Student: What surface does this nanobody cover on its target, a HicA family toxin of a type II toxin-antitoxin system from unclassified Cyanobacteriota?

The target sequence: MPNLKRSKLLGWLGRQPDVWVEHKGGKHPDLVHVGHGADERRMVLPSHNRSDAYPIGIIQELAQLLGIEDWHKLPEFVRNKVVLHAVG

The starting nanobody: QVQLQESGGGLVQAGGSLRLSCAASGTIFSLLVMGWYRQAPGKERELVAGINDGGKTKYADSVKSRFTISRDNAKNTVYLQMNSLKPEDTAVYYCAAYYQDDVNDVYWGQGTQVTVSS

A model of the two together, with the target as the first chain:
């Protein structure tokens, strides 16, 4: 798996349409919100910073949440600062 | 070190309005993601509204259309305009700030009490 730094992922998520990254700090995990109102979907991201590597299941869940068909593309999109279309 | 100072809380009758302010110092304000959280007695602190460095906003469903978050980068200040207040909005309101890509660093203000009487 390509190296996916947490800071790069969080910055990239914050730039995506209809995505909100909620930081609570401390030991609380981050919460990723996608969409609005009743159609809003949410996902927990682990917040501790012991490794640059996310578990594959986290990458897959995030790709599904964002509408990315091939989860292998997610690290590439982050590196290249791709802006996704709004998930509608 | 980012420092946050809230103001504008108080007692207001149901149906009334308040405007909260949060002044930030110790950093380049235009890079911050800013947010308002609230905590009522016996409840967990919850996100009320957020505004990122590009002006994208997020609202809790319970305050949508009644509350408006805005920022003034020239004054290093974020605002929460609270209209049509309900007793259920009674809480301590906290300003929060963080950099979008800066993990594990969330800065909190001391909180300001908002009390909505019926």
């Amino acid at each position: 798996m390509p190296n996916l730094k947490r800071s790069k992922l969080l910055g990239w998520l914050g730039r995506q349409p209809d995505v909100w990254v909620e930081h609570k700090g401390g030991k609380h995990p981050d919460l990723v919100h996608v969409g609005h109102g009743a159609d809003e979907r949410r996902m927990v991201l682990p917040s501790h910073n012991r490794s640059d590597a996310y578990p594959i299941g986290i990458i897959q869940e995030l790709a599904q949440l964002l509408g990315i068909e091939d989860w292998h593309k997610l690290p590439e999109f982050v590196r290249n600062k791709v802006v996704l279309h709004a998930v509608g | 070190q980012v420092q946050l100072q809230e103001s504008g809380g108080g007692l207001v009758q149901a149906g009334g309005s308040l405007r909260l302010s949060c002044a930030a110092s110790g950093t380049i304000f235009s890079l911050l993601v800013m947010g308002w959280y609230r905590q009522a007695p016996g409840k967990e602190r919850e996100l009320v509204a957020g505004i990122n460095d590009g002006g994208k906003t997020k609202y809790a469903d319970s305050v949508k259309s009644r509350f408006t978050i805005s920022r003034d980068n020239a004054k290093n200040t974020v605002y929460l305009q609270m209209n049509s207040l309900k007793p259920e909005d009674t809480a301590v309101y906290y300003c929060a700030a963080y950099y979008q890509d800066d993990v594990n660093d969330v800065y909190w203000g001391q909180g300001t009490q908002v009390t909505v009487s019926s």

Tutor: It covers part of a helix, nearby strands and adjoining loops. Numbering each chain sequentially, the binder's CDR2 loop lies around target Trp20, while CDR3 reaches from the helix at target Leu10 to the loop at target His23. All structures and binding changes here are computational predictions, not observations.

Student: What does Gly50Val do, where the CDR2 glycine only grazes target Trp20?

Tutor: It is predicted to weaken binding greatly. No reliable pose emerges, perhaps because there is no room for a branched side chain near the tryptophan.

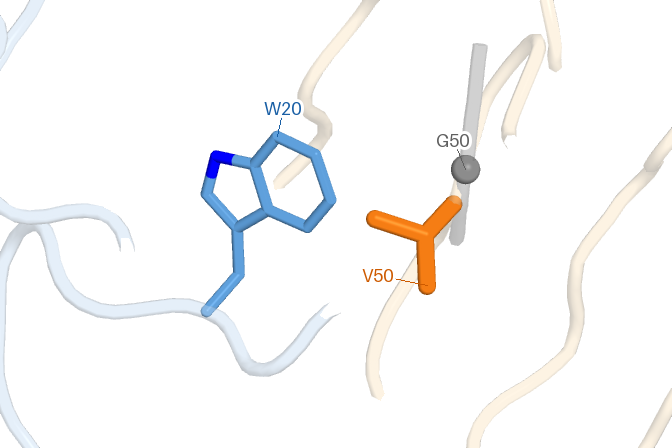
Gly50Val beside target Trp20, with the old residue gray, the new one orange and the target's residues blue. Here and below, any dashes link polar atoms that lie close in one sampled model; the description keeps to bonds found in a majority of the models.

Student: What about Ile51Glu with Asp101Tyr? Ile51 in CDR2 brushes target Trp20, and Asp101 in CDR3 rests on target Ser7.

Tutor: Predicted binding hardly changes. Both new residues only skim those same partners. Binder Trp108 gains a hydrogen bond to the backbone of target Lys24, while binder Gln100 loses contact with target Gly14.

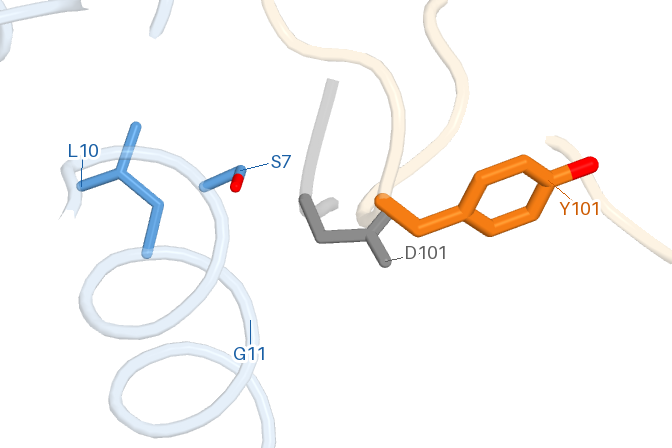
Asp101Tyr near target Ser7, Leu10 and Gly11.

Student: Lys58 in CDR2 lies against target Trp20 and His33 and forms a salt bridge with target Glu40. How does Lys58Arg fare?

Tutor: This mutant is about as likely to bind, by the model. Arginine preserves the charge and those contacts, and its added hydrogen bond to the backbone of target Gly35 brings no evident benefit.

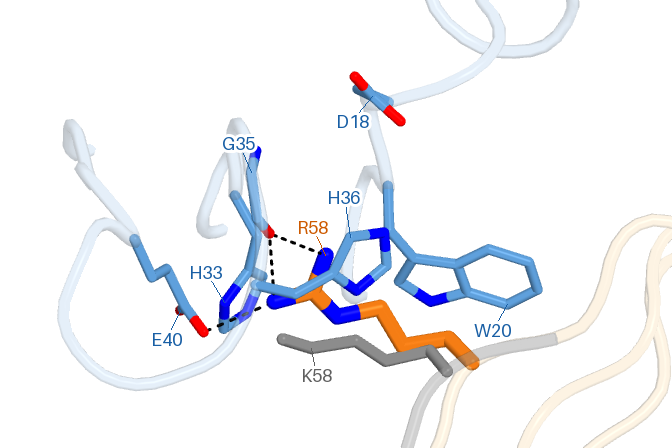
Lys58Arg with target Trp20, His33, Gly35 and Glu40.

Student: Suppose Asp101Tyr, by target Ser7, comes with Val33Phe, where the CDR1 valine touches target Trp20?

Tutor: The pair is predicted to weaken binding. Phe33 finds no stable contact, Tyr101 meets target Gly11, and binder Asn52 and Gln100 lose their hydrogen bonds to the target backbone. Tyrosine was tolerated earlier, so I suspect phenylalanine's bulk, though it is not tested alone.

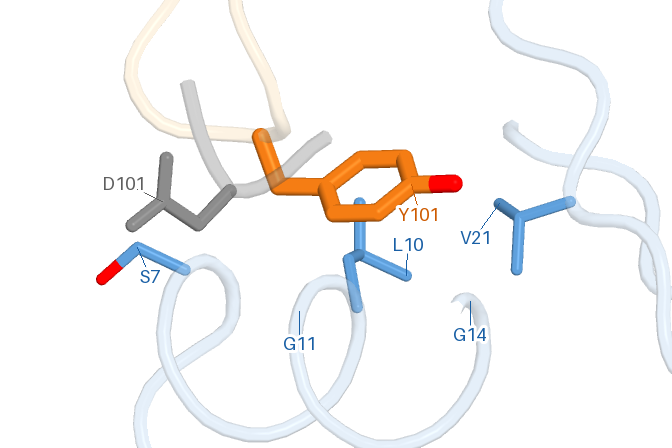
Asp101Tyr with target Ser7, Leu10, Gly11 and Gly14.

Student: And Val103Thr? That CDR3 valine sits against target Arg6 and Leu10.

Tutor: The mutant is more likely to bind, by the model, and replaces the starting design as the current lead. Thr103 contacts target Leu10 and His23, hydrogen bonds to that histidine through its own backbone, and also bonds to target Asp30. Threonine adds a hydroxyl to a valine-like shape, which probably suits this partly polar spot.

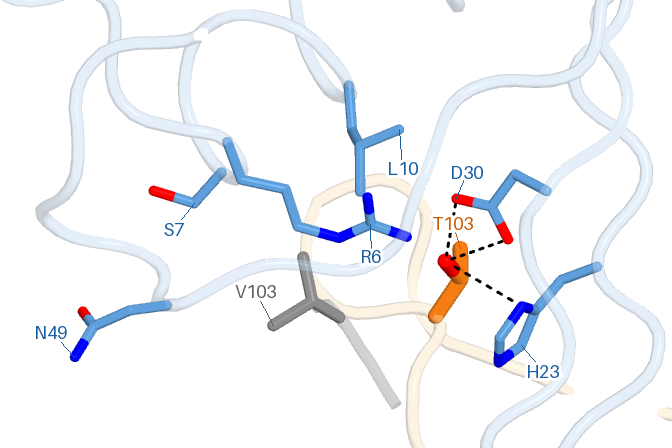
Val103Thr among target Arg6, Leu10, His23 and Asp30.

Student: What if Thr103Gln replaces that threonine while Val33Ile alters the valine on target Trp20?

Tutor: Together they are predicted to weaken binding. Ile33 still meets the tryptophan, but Gln103 lacks the bond to target Asp30 and the packing against target His23. Glutamine may be too long, although either mutation could be responsible.

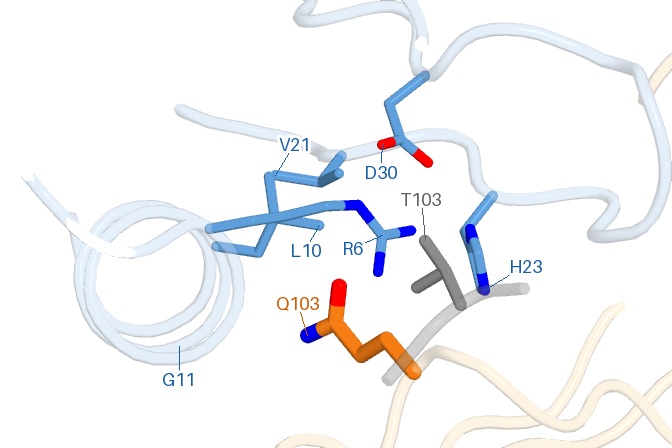
Thr103Gln with target Leu10, His23 and Asp30.

Student: How about Asn52Trp with Asn104Ser? Asn52 in CDR2 bonds to the backbone of target Gly14 and leans on target Trp20; Asn104 in CDR3 just reaches target His23 and Gly26.

Tutor: By the model, this mutant is far less likely to bind, and it cannot be placed reliably. Tryptophan may crowd the asparagine's site, but this pair cannot separate the two effects.

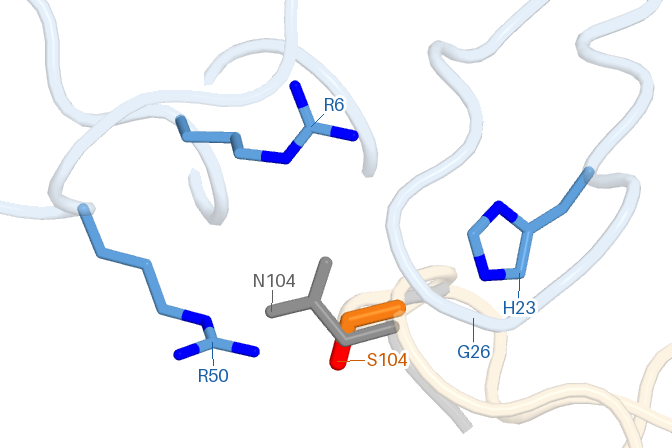
Asn104Ser laid onto the earlier design's pose, near target His23 and Gly26.

Student: What does Asp101His do at the contact with target Ser7?

Tutor: It leaves predicted binding about level. Histidine lightly brushes target Ser7, Leu10 and Gly11, suggesting a peripheral position, and binder Thr103 gains a hydrogen bond to target Arg6.

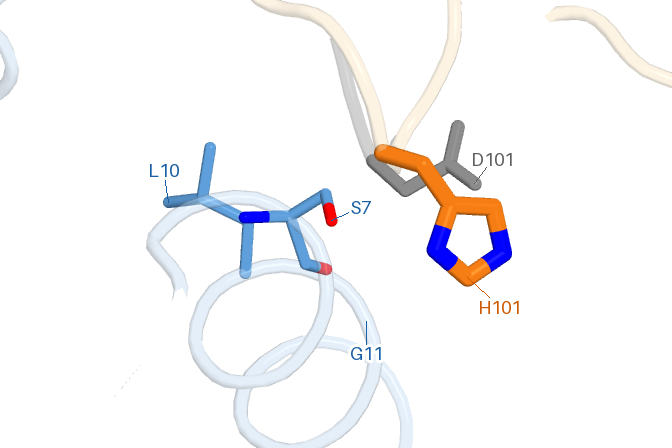
Asp101His beside target Ser7, Leu10 and Gly11.

Student: And Asp105Ser, where the CDR3 aspartate scarcely meets target His23?

Tutor: The model finds binding about equally likely. Serine makes the same faint contact, so the charge seems dispensable.

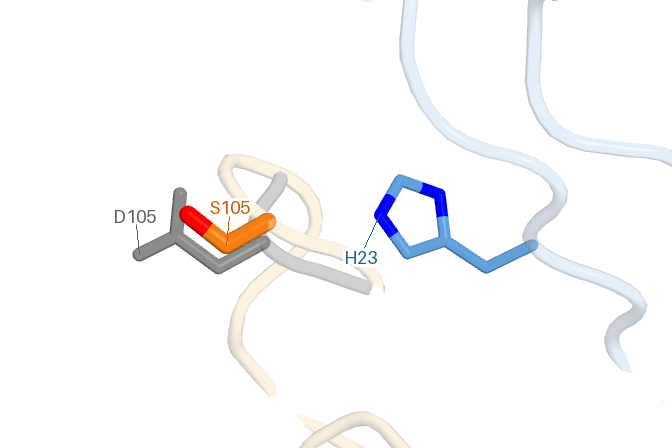
Asp105Ser near target His23.

Student: What happens with Asn52Glu, at the asparagine that contacts target Gly14 and Trp20?

Tutor: It is predicted to weaken binding sharply. Glutamate only grazes both, and the target backbone loses its bonds from this position and binder Gln100, despite new contacts elsewhere. A likely reason is that asparagine can donate a hydrogen bond to a backbone carbonyl, whereas a carboxylate cannot.

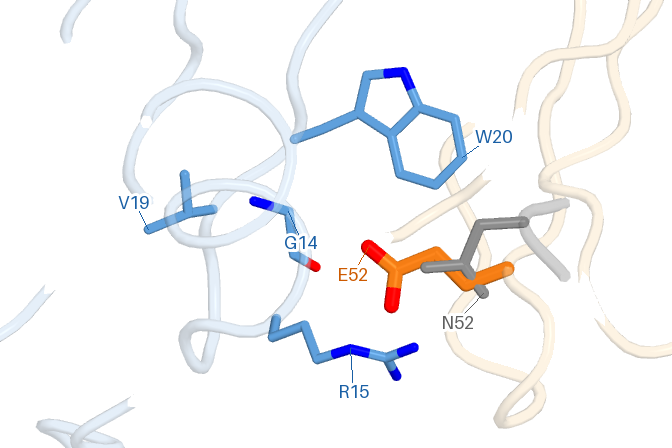
Asn52Glu with target Gly14, Arg15 and Trp20.

Student: Gln100 in CDR3 bonds to the backbone of target Leu10 and lies over target Gly14. What about Gln100Asp?

Tutor: That mutant is less likely to bind, by the model. Aspartate hardly reaches target Leu10 and Gly11. Being shorter and lacking a donor, it probably cannot hold the helix as glutamine does.

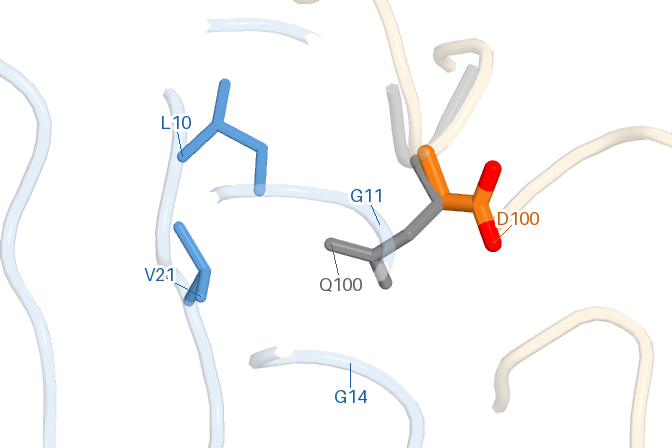
Gln100Asp with target Leu10, Gly11 and Gly14.

Student: How does Val106Ile do, given that this CDR3 valine touches target His23 and Gly25?

Tutor: Predicted binding stays much the same. Isoleucine retains only the histidine contact, and its extra carbon apparently adds nothing useful.

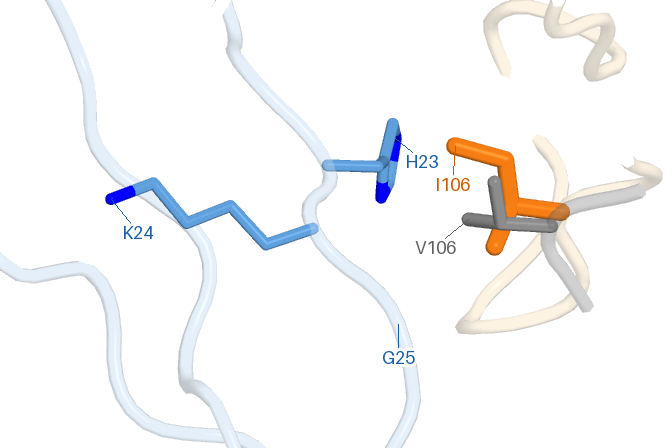
Val106Ile beside target His23, Lys24 and Gly25.

Student: What of Asn52Asp with Lys56Glu? Both original CDR2 residues touch target Trp20 and bond to the target backbone at Gly14, and the lysine also bonds to it at Gln16 and Val19.

Tutor: Binding becomes far less likely, by the model, with no dependable pose. Two acids facing backbone carbonyls would plausibly trade hydrogen bonds for repulsion, though each mutation's share is unknown.

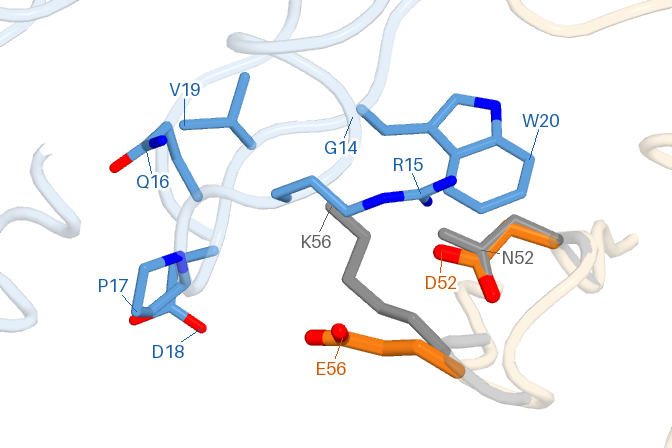
Lys56Glu and Asn52Asp laid onto the earlier design's pose, near target Gly14, Gln16, Val19 and Trp20.

Student: Back at the valine on target His23 and Gly25, what does Val106His do?

Tutor: It makes little difference to predicted binding. Histidine lies along target His23, Lys24 and Gly25 and bonds to the backbone of the first, so added contacts need not bring a gain.

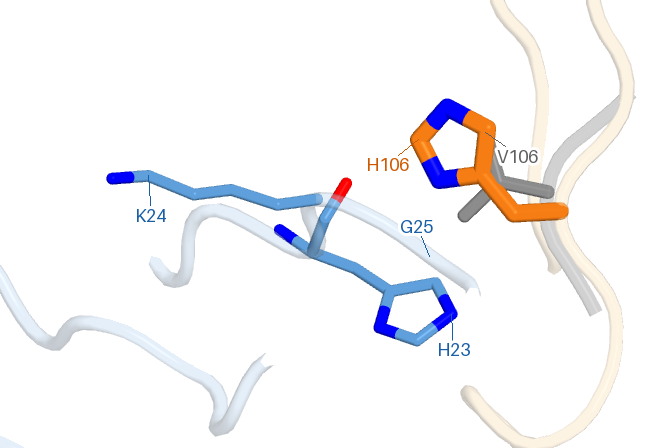
Val106His beside target His23, Lys24 and Gly25.

Student: And Asp105Gly, removing the side chain that skims target His23?

Tutor: This mutant is about as likely to bind as the current lead, by the model. Glycine makes no lasting contact, again suggesting that this side chain contributes little.

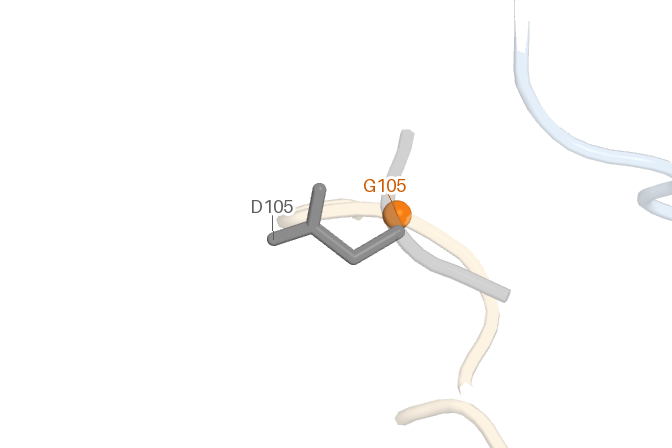
Asp105Gly, with no target residue close enough to be drawn.

Student: What does Asn52Trp do alone, at the contact with target Gly14 and Trp20?

Tutor: It is predicted to weaken binding severely, leaving no trustworthy pose. This mutation therefore suffices without Asn104Ser. Taken with the acidic replacements, it suggests that the site needs a small, neutral hydrogen bond donor.

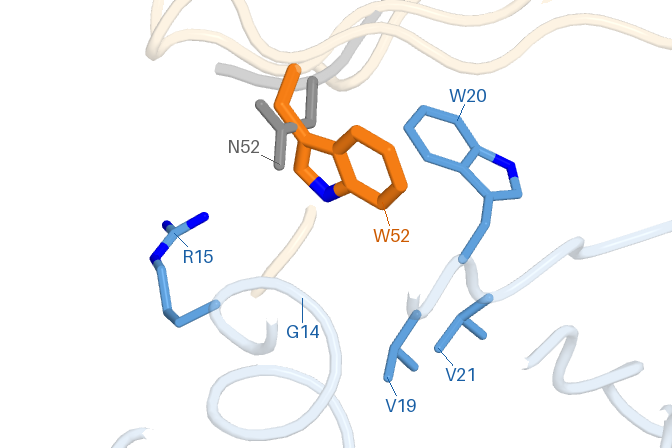
Asn52Trp laid onto the earlier design's pose, near target Gly14 and Trp20.

Student: Tyr98 in CDR3 bonds to the backbone of target Val21 and rests against target His23. How does Tyr98Lys fare?

Tutor: By the model, it is much less likely to bind. Lysine keeps the histidine contact but not the hydrogen bond, and binder Gln100 loses its bond to target Leu10. The rigid ring probably positions its hydroxyl and braces the loop.

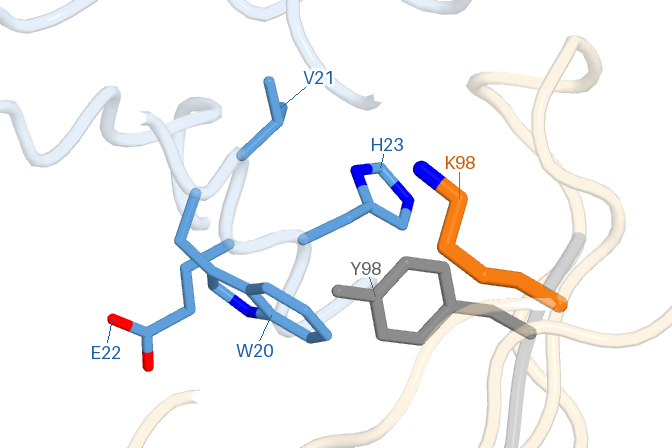
Tyr98Lys with target Val21, Glu22 and His23.

Student: What about Lys58His with Val106Thr? The lysine contacts target Trp20, His33 and Glu40, and the valine target His23 and Gly25.

Tutor: The pair is predicted to strengthen binding, and both join Val103Thr in the current lead. His58 stays against target Trp20 and His33 without the salt bridge. Thr106 bonds to the backbone of target His23 and touches target Lys24. In the binder's framework, Tyr37 and Arg45 also engage that lysine, and Asp61 meets target Gly37. The binder may sit more snugly, but neither mutation can be credited alone.

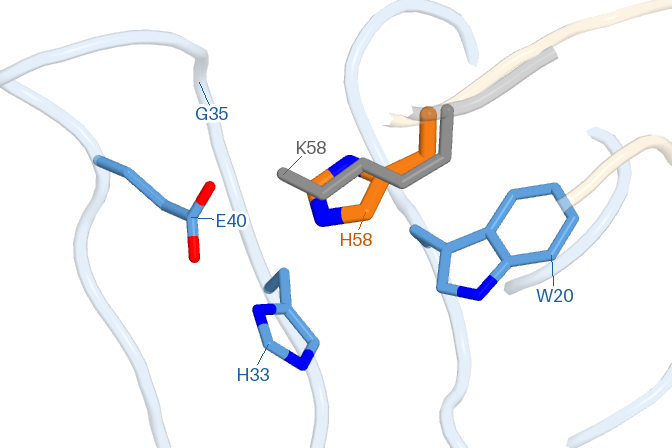
Lys58His with target Trp20, His33 and Glu40.

Student: And Asp102Gly, where the CDR3 aspartate has no stable target contact?

Tutor: The mutant is more likely to bind, by the model, and becomes the current lead. The Gly102 backbone hydrogen bonds to target Arg6, while the backbone of binder Thr103 lets go of it. Binder Asp101 trades a salt bridge with target Arg15 for contact with target Ser7, and binder Tyr37 bonds to target Glu22. Glycine's flexibility may let the loop settle against the helix.

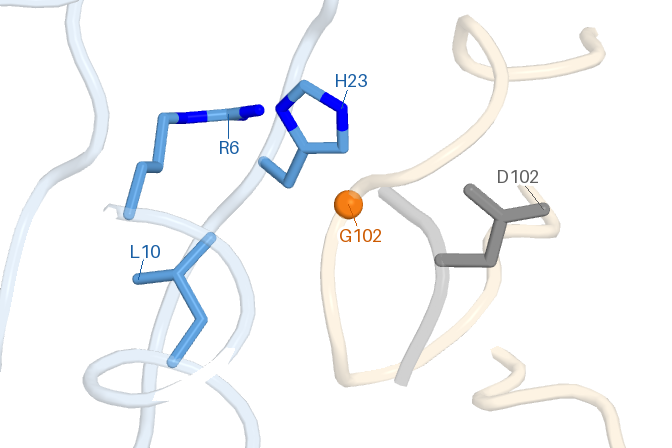
Asp102Gly, with the old binder laid onto the new pose, near target Arg6, Leu10 and His23.

Student: Which design is best overall?

Tutor: The one carrying Lys58His, Asp102Gly, Val103Thr and Val106Thr. By the model, it is far more likely to bind than the start, and its interface is confidently predicted.

Its sequence: QVQLQESGGGLVQAGGSLRLSCAASGTIFSLLVMGWYRQAPGKERELVAGINDGGKTHYADSVKSRFTISRDNAKNTVYLQMNSLKPEDTAVYYCAAYYQDGTNDTYWGQGTQVTVSS

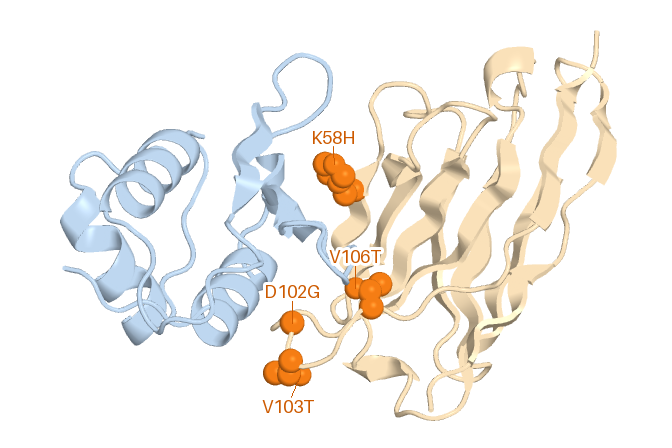
The whole final complex, with the target pale blue, the binder pale orange and side chains that differ from the start as orange spheres.

Student: So what does this target want from a binder?

Tutor: The predictions favor hydrogen bonds to its exposed backbone, with close packing around target Trp20 and His23. On the binder, that means a small amide at 52, tyrosine at 98, a longer amide at 100 and probably lysine at 56. They also favor histidine at 58 paired with threonine at 106, glycine at 102 and threonine at 103, although Thr103's earlier contacts are not evident in the final interface.

Binder positions 101 and 105 tolerate the replacements tried. The predictions argue against acids at the backbone-binding positions 52, 56 and 100, against losing the ring at 98, and against added bulk at 50, 52 and probably 33.